# Fitting a nanobody to fibroblast growth factor 2

An arginine on a surface loop marks this site on the target, fibroblast growth factor 2. Its side chain offers a binder both a long stem to rest against and a positively charged tip. All structures and binding effects described here are computed predictions, not laboratory measurements.

Target sequence: MAAGAAGSITTLPALPDDGGGGAFPPGHFKDPKRLYCKNGGFFLRINPDGRVDGVREKSDPHIKLQLQAEERGVVSIKGVSANRFLAMKEDGRLLALKCATEECFFFERLESNNYNTYRSRKYSDWYVALKRTGQYKPGPKTGPGQKAILFLPMSAKS

Starting nanobody: QWQLVESGGGLVQAGGSLRLSCTASGFTFSTYAMGWYRQTAGNEREWVALIDGDGGTGYADSVKGRFTISRDNAKNTVYLQMNSLKPEDTAVYYCTASDKDSDHPEPDYWGQGTPVTVSS

Predicted starting complex, target first:
Amino acid sequence: MAAGAAGSITTLPALPDDGGGGAFPPGHFKDPKRLYCKNGGFFLRINPDGRVDGVREKSDPHIKLQLQAEERGVVSIKGVSANRFLAMKEDGRLLALKCATEECFFFERLESNNYNTYRSRKYSDWYVALKRTGQYKPGPKTGPGQKAILFLPMSAKS
Amino acid sequence: QWQLVESGGGLVQAGGSLRLSCTASGFTFSTYAMGWYRQTAGNEREWVALIDGDGGTGYADSVKGRFTISRDNAKNTVYLQMNSLKPEDTAVYYCTASDKDSDHPEPDYWGQGTPVTVSS
């Protein structure tokens, strides 16, 4: 499932998906999450066609996300139903790819009141963000201190 | 004091169109996100559409492709053009305003609502 593009330089380690058993590596996230954006109250959604947006409906099938640790403080964000990885592109678009690339890794930082930020590792001034309209906020318009970059991880197990 | 006044609701046949208007006063209209919610009997209010101060728009999935939100900052007015109406769109429609700096997702201001009935 490696992308053939020039930017596809890393395959993710074989991480176990959710389930039973003790084979999972230490420190990896195992339970699916929903990411609730403080700005506008939208859940981050990874659509089957790779579009990224926000939706308020908590029962939407595409807000179930798998956050997988790649190293300390760095995660990938995969849509469970879409089976696609969130990516930040060089022009600041958010979209989701079938295979993880270097553009699919984000620094996960706890900020306050249990909200996290997800900052692109490759484009390190830019954050995953949703506008109050439910559209994603392009990377160049993002920055620290904005409500748009604050996400509350909520359990999606069930 | 702030005010949001909706107009344009009414009775329309399925497949028809309506245009809702909402005129705002008492706050700096151009910096507020303006939006529409709707409420059917026995249900919670549901978000329909929002337009931010920069003109960016967002829509609930149930209305995408049929409804268009727009704003005229010179007239302090937000519009909701509703095309291809379905009986499921029958609701009271509320104009809303949200400060860009608000600490919560819920709108700061709500209009009184304008009823829309779509007959089959």

Numbering runs sequentially along each chain, without an antibody scheme. The arginine is target R132. In the starting design, the binder's CDR2 loop meets target R132, T133 and Q135, while CDR3 reaches target G40, G41 and K147. Each trial is compared with the template, meaning the best design so far.

## P105E

Problem: What happens when glutamate replaces this CDR3 proline?

Solution: The variant scores far below the template. Binder P105 rests against target G40 and G41, whereas the glutamate variant has no reliable predicted placement. Glycines expose their backbone, which probably suits a compact partner better than a long, charged one.

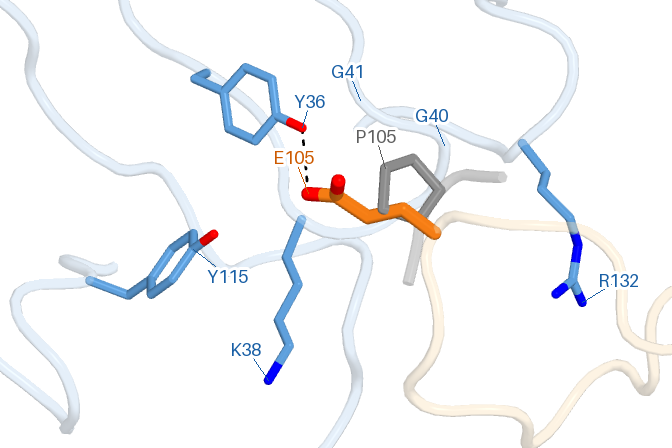
P105E near target K38, G40 and G41, with the old side chain gray, the new one orange and target residues blue. Dashes in these pictures mark polar contacts in a single prediction; the text counts only contacts that most of the models share.

## H104W

Problem: How does a larger aromatic ring fare at CDR3 position 104?

Solution: The predicted effect is negative. Binder H104 only grazes target R132, and with tryptophan the arrangement of the complex becomes uncertain. The double ring may be awkward to fit there.

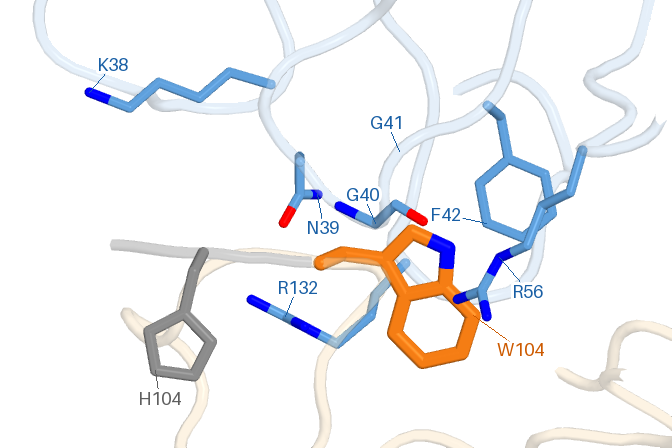
H104W laid onto the template's pose, near target K38, G40 and R132.

## D101W

Problem: What follows when CDR3 trades an aspartate for tryptophan?

Solution: This design scores far below the template. The backbone of binder D101 hydrogen-bonds to target K147, and the variant cannot be placed with confidence. Tryptophan has the same backbone atoms, so the cause may be added bulk or the loss of an acid near the lysine.

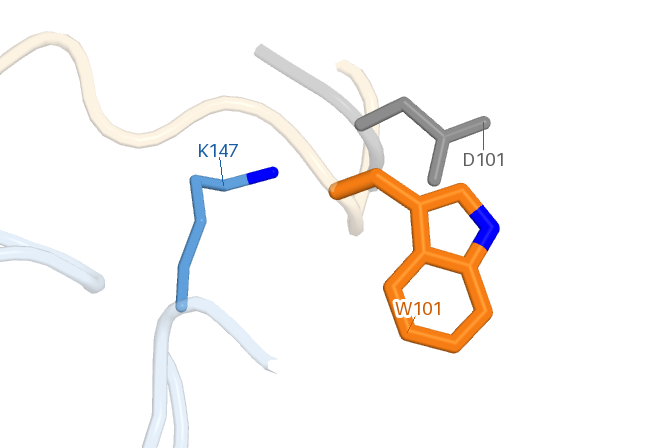
D101W laid onto the template's pose, beside target K147.

## D52S, S102E and P105N

Problem: How does serine in CDR2 combine with glutamate and asparagine in CDR3?

Solution: The predicted effect is strongly negative. In the template, binder D52 lies against target T133, the binder S102 backbone bonds to target K147, and binder P105 covers the target's glycine pair. No dependable complex emerges for the variant, and the loss cannot be assigned to any one replacement.

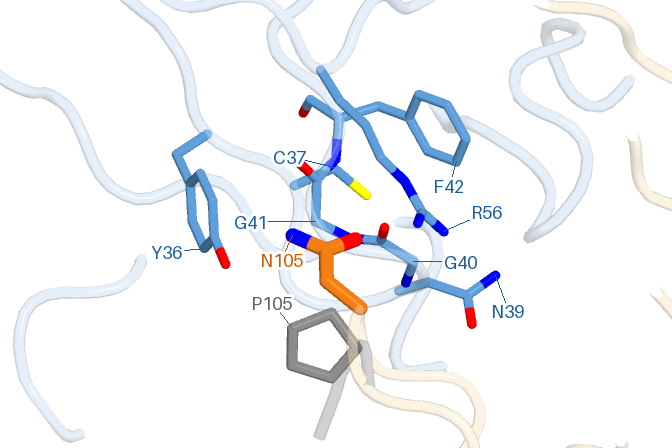
P105N laid onto the template's pose, near target G40, G41 and F42.

## L50V, D99S and D101T

Problem: What if a CDR2 leucine shortens to valine while two CDR3 acids become small hydroxyl residues?

Solution: Together they score far below the template, with no clear docking position. Binder L50 originally nestles against target R132 and T133, binder D99 skims R132, and binder D101 bonds through its backbone to target K147. Shorter reach or less negative charge beside these basic residues could each matter.

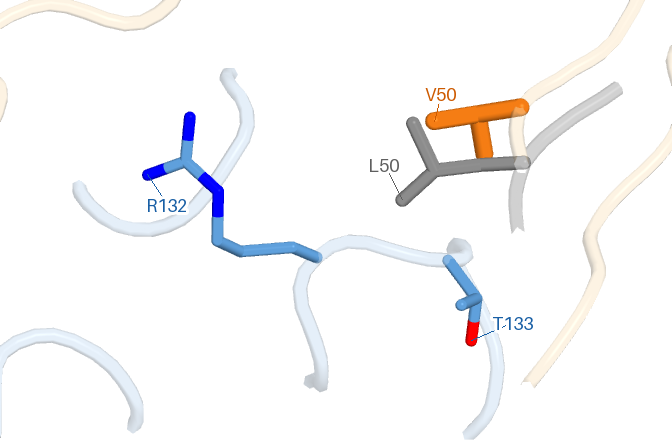
L50V beside target R132 and T133.

## S98T

Problem: What does an extra methyl group do near the start of CDR3?

Solution: The variant scores far above the template. Binder S98 hardly reaches target R132, but T98 sits against it. The binder S102 backbone also switches its hydrogen bond from target K147 to R132. The methyl plausibly fills a small gap and helps settle the loop around the arginine. S98T is carried forward.

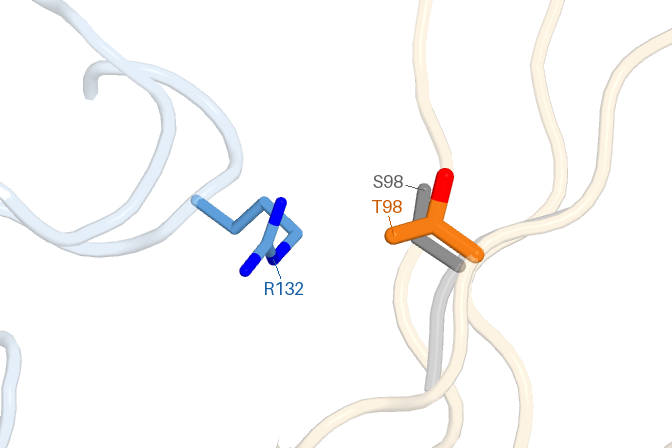
S98T beside target R132.

## A33W, L50D and D99R

Problem: How do tryptophan in CDR1, aspartate in CDR2 and arginine in CDR3 fare together?

Solution: Their predicted effect is large and negative. Binder A33 and D99 lightly brush target R132 in the template, and binder L50 presses against target R132 and T133. The variant has no trustworthy placement. Crowding, lost hydrophobic surface and repulsion between arginines are all possible causes.

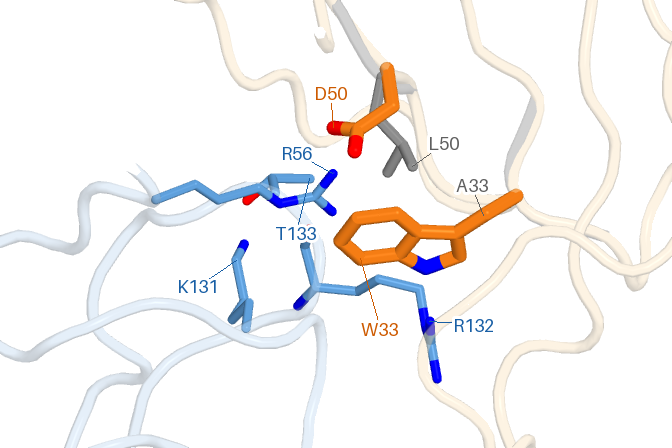
L50D and A33W laid onto the template's pose, near target R56, R132 and T133.

## G56T, T57N and H104Y

Problem: What comes of changing neighbouring CDR2 residues while adding a CDR3 tyrosine?

Solution: The combination scores far below the template. Binder G56 just reaches target T133, and the backbones of binder T57 and H104 hydrogen-bond to target Q135 and R132, respectively. After the replacements, the binding geometry is unresolved. Losing glycine may strain the CDR2 turn, though the trial does not isolate that change.

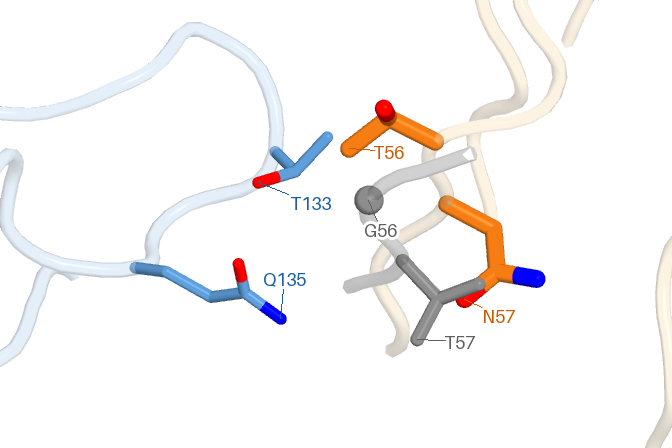
G56T and T57N beside target T133 and Q135.

## L50W, H104Q and P105Y

Problem: What happens with aromatic rings at CDR2 position 50 and CDR3 position 105, plus glutamine at 104?

Solution: The predicted effect is strongly negative. In the template, binder L50 and the H104 backbone both engage target R132, while binder P105 lies on target G40 and G41. No convincing complex is predicted for the variant, perhaps because large rings hold these close surfaces apart.

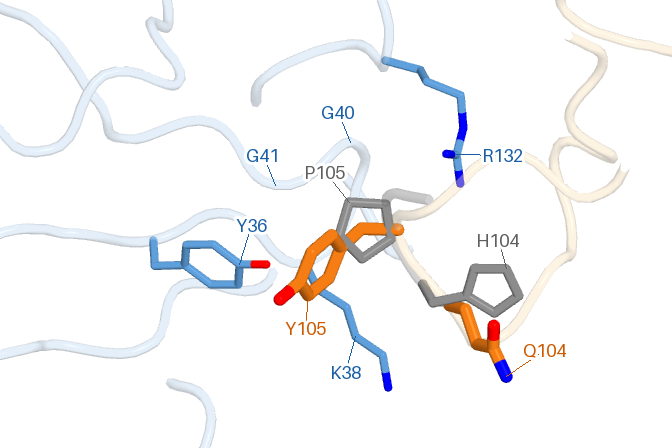
P105Y and H104Q laid onto the template's pose, near target G40, G41 and R132.

## D52I

Problem: How does hydrophobic isoleucine compare with aspartate in CDR2?

Solution: It scores far below the template. Binder D52 leans on target T133, a contact isoleucine might seem able to make, yet the variant's placement is uncertain. The position apparently needs more than a surface for packing.

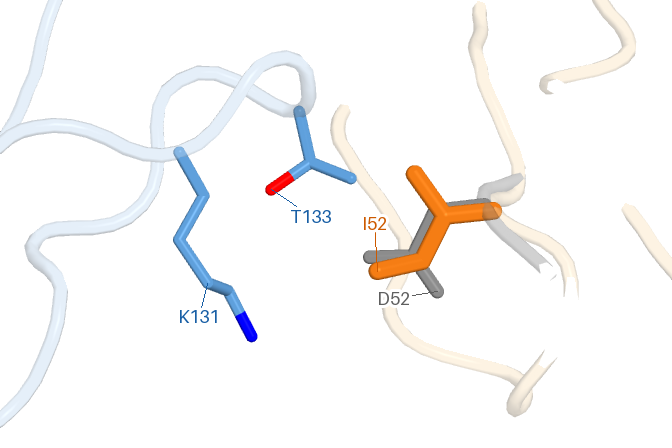
D52I laid onto the template's pose, beside target K131 and T133.

## D52N

Problem: What does asparagine, similar in shape but neutral, do at the same position?

Solution: Here too the predicted effect is large and negative. The template's contact with target T133 gives way to an unreliable arrangement. Because the size hardly changes, the result suggests that the charge matters, plausibly through attraction to nearby target K131 and R132.

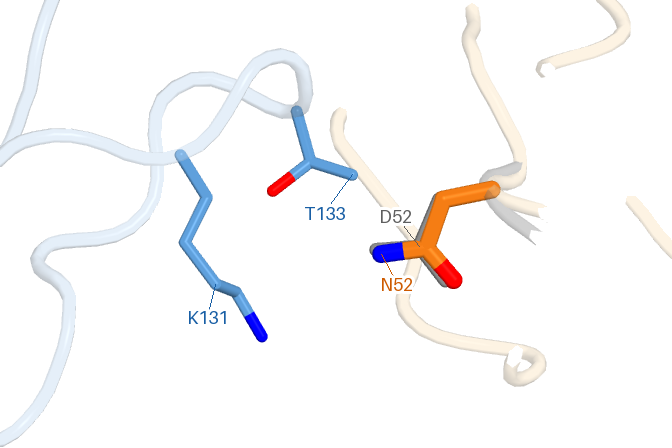
D52N laid onto the template's pose, beside target K131 and T133.

## G53T

Problem: What follows when this CDR2 glycine becomes threonine?

Solution: The variant scores above the template. Neither residue keeps a lasting contact with the target, so the effect seems indirect. Binder D52 moves its packing from target T133 to R132 and forms a salt bridge there, and the binder K100 backbone gains a hydrogen bond to the same arginine. Meanwhile, binder T98 loses its packing against target R132, and binder D101 its bond to target K147.

Threonine may restrict CDR2 to a shape that aims the aspartate at the arginine. G53T joins the template.

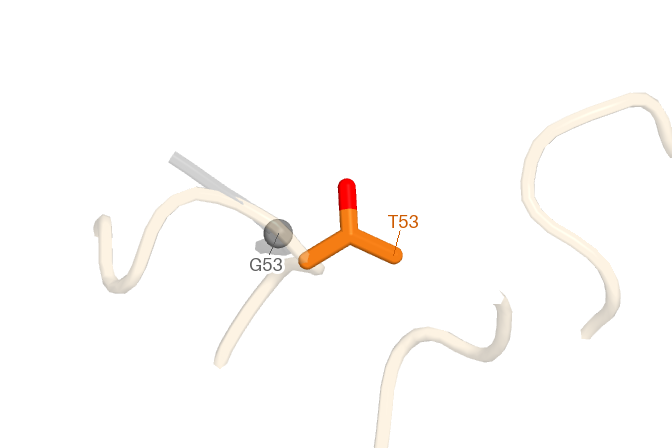
G53T, with no target residue close enough to be drawn.

## Y59H, D99W and P105T

Problem: How does histidine in CDR2 combine with tryptophan and threonine in CDR3?

Solution: The predicted effect is positive. Binder T105 keeps proline's contact with target G40, gives up G41, and hydrogen-bonds to the backbone of target K38. The binder H104 backbone gains a bond to target K147. Binder H59 loses tyrosine's faint contact with target T133, and binder W99 only skims target R132, as aspartate does.

Threonine's new bond is an appealing explanation, but this trial alone cannot divide the credit. All three replacements are carried forward.

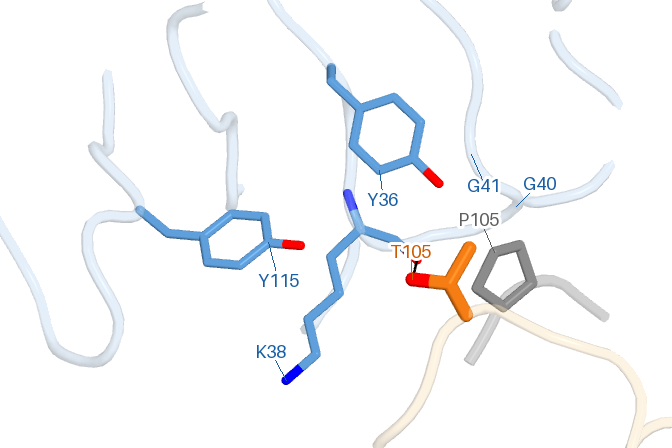
P105T near target K38, G40 and G41.

## D52Q

Problem: What does the longer, neutral glutamine do at CDR2 position 52?

Solution: This design scores far below the template. Binder D52 now both rests against target R132 and pairs with its charge. Glutamine cannot form that salt bridge, and the variant finds no well-defined position. As with asparagine, an amide appears to be a poor substitute for the acid.

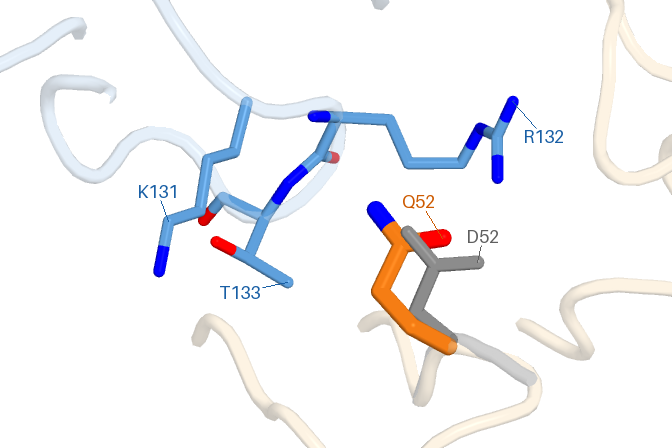
D52Q laid onto the template's pose, near target K131, R132 and T133.

## T105P

Problem: What happens when proline returns to CDR3 position 105?

Solution: The predicted effect is negative. Proline again covers target G40 and G41, but the hydrogen bond to the target K38 backbone disappears. The backbone bond to target K147 also passes from binder H104 to D101. This single replacement shows that threonine is preferred in this template, probably because it adds a hydroxyl while staying compact.

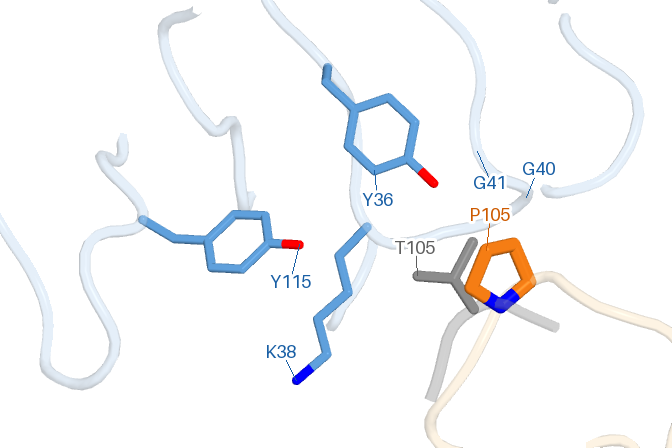
T105P near target K38, G40 and G41.

## L50F

Problem: How does phenylalanine compare with leucine in CDR2?

Solution: It scores far below the template. Binder L50 fits against target R132 and T133, while the variant cannot be docked reliably. Both side chains are hydrophobic, so size and shape are the likely difference.

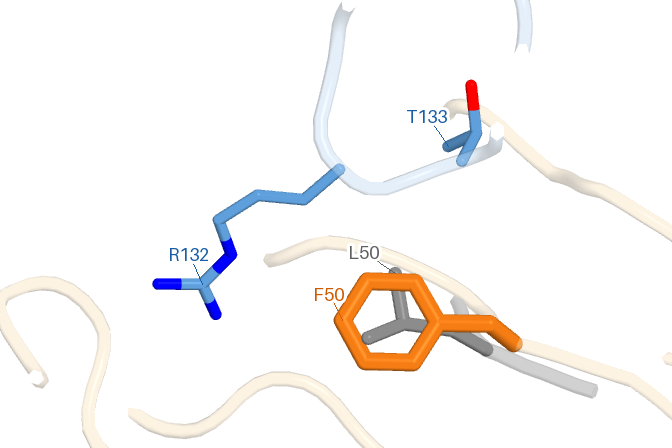
L50F beside target R132 and T133.

## G58L

Problem: What follows when the glycine at CDR2 position 58 becomes leucine?

Solution: The predicted effect is strongly negative. Binder G58 makes only glancing contact with target T133, and with leucine the complex is poorly defined. There may be too little room for a side chain beside this target loop.

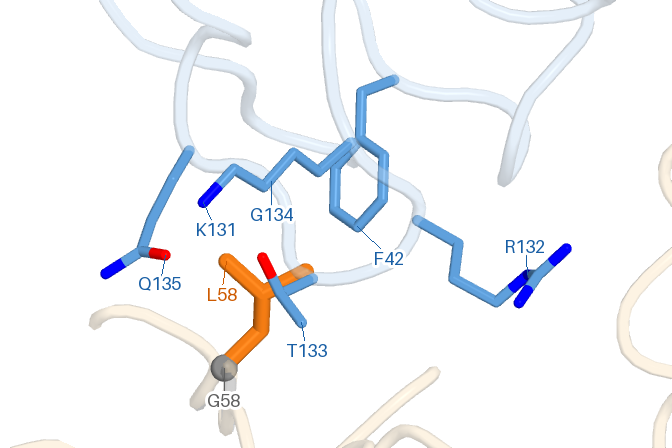
G58L laid onto the template's pose, near target T133, G134 and Q135.

## The resulting design

The best design carries G53T, Y59H, S98T, D99W and P105T. It scores far above the starting nanobody, and its interface is predicted with confidence.

Final sequence: QWQLVESGGGLVQAGGSLRLSCTASGFTFSTYAMGWYRQTAGNEREWVALIDTDGGTGHADSVKGRFTISRDNAKNTVYLQMNSLKPEDTAVYYCTATWKDSDHTEPDYWGQGTPVTVSS

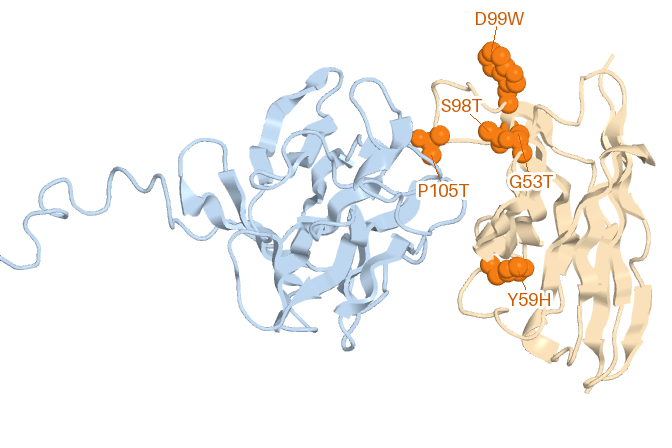
The whole final complex, with the target pale blue, the binder pale orange and side chains that differ from the start as orange spheres.

## What this target wants from a binder

The predictions favor a binder that surrounds target R132. Binder L50 supplies a medium-sized aliphatic side chain against target R132 and T133, binder D52 supplies a short acid for the salt bridge, and the binder K100 backbone adds a hydrogen bond. Threonines at binder positions 53 and 98 are also favored, perhaps for shaping the loops, since neither is a main contact in the final complex.

Beside target G40, the preference is for a compact hydrogen-bond donor, as in binder T105, which reaches the target K38 backbone. Nearby, CDR3 works through its own backbone, with binder D103 bonding to target K38 and binder S102 and H104 to target K147.

The framework contributes as well, although no trial tests it. Binder Y37 hydrogen-bonds to target R56, binder W47 lies against target F42 and R56, and binder D61 forms a salt bridge with target R45.

On the binder, the predictions disfavor removing the charge at 52, aromatic bulk at 50, leucine at 58, tryptophan at 101 or 104, and glutamate at 105. They lean toward modest side chains at the close contacts, with an acid kept beside the target's arginine.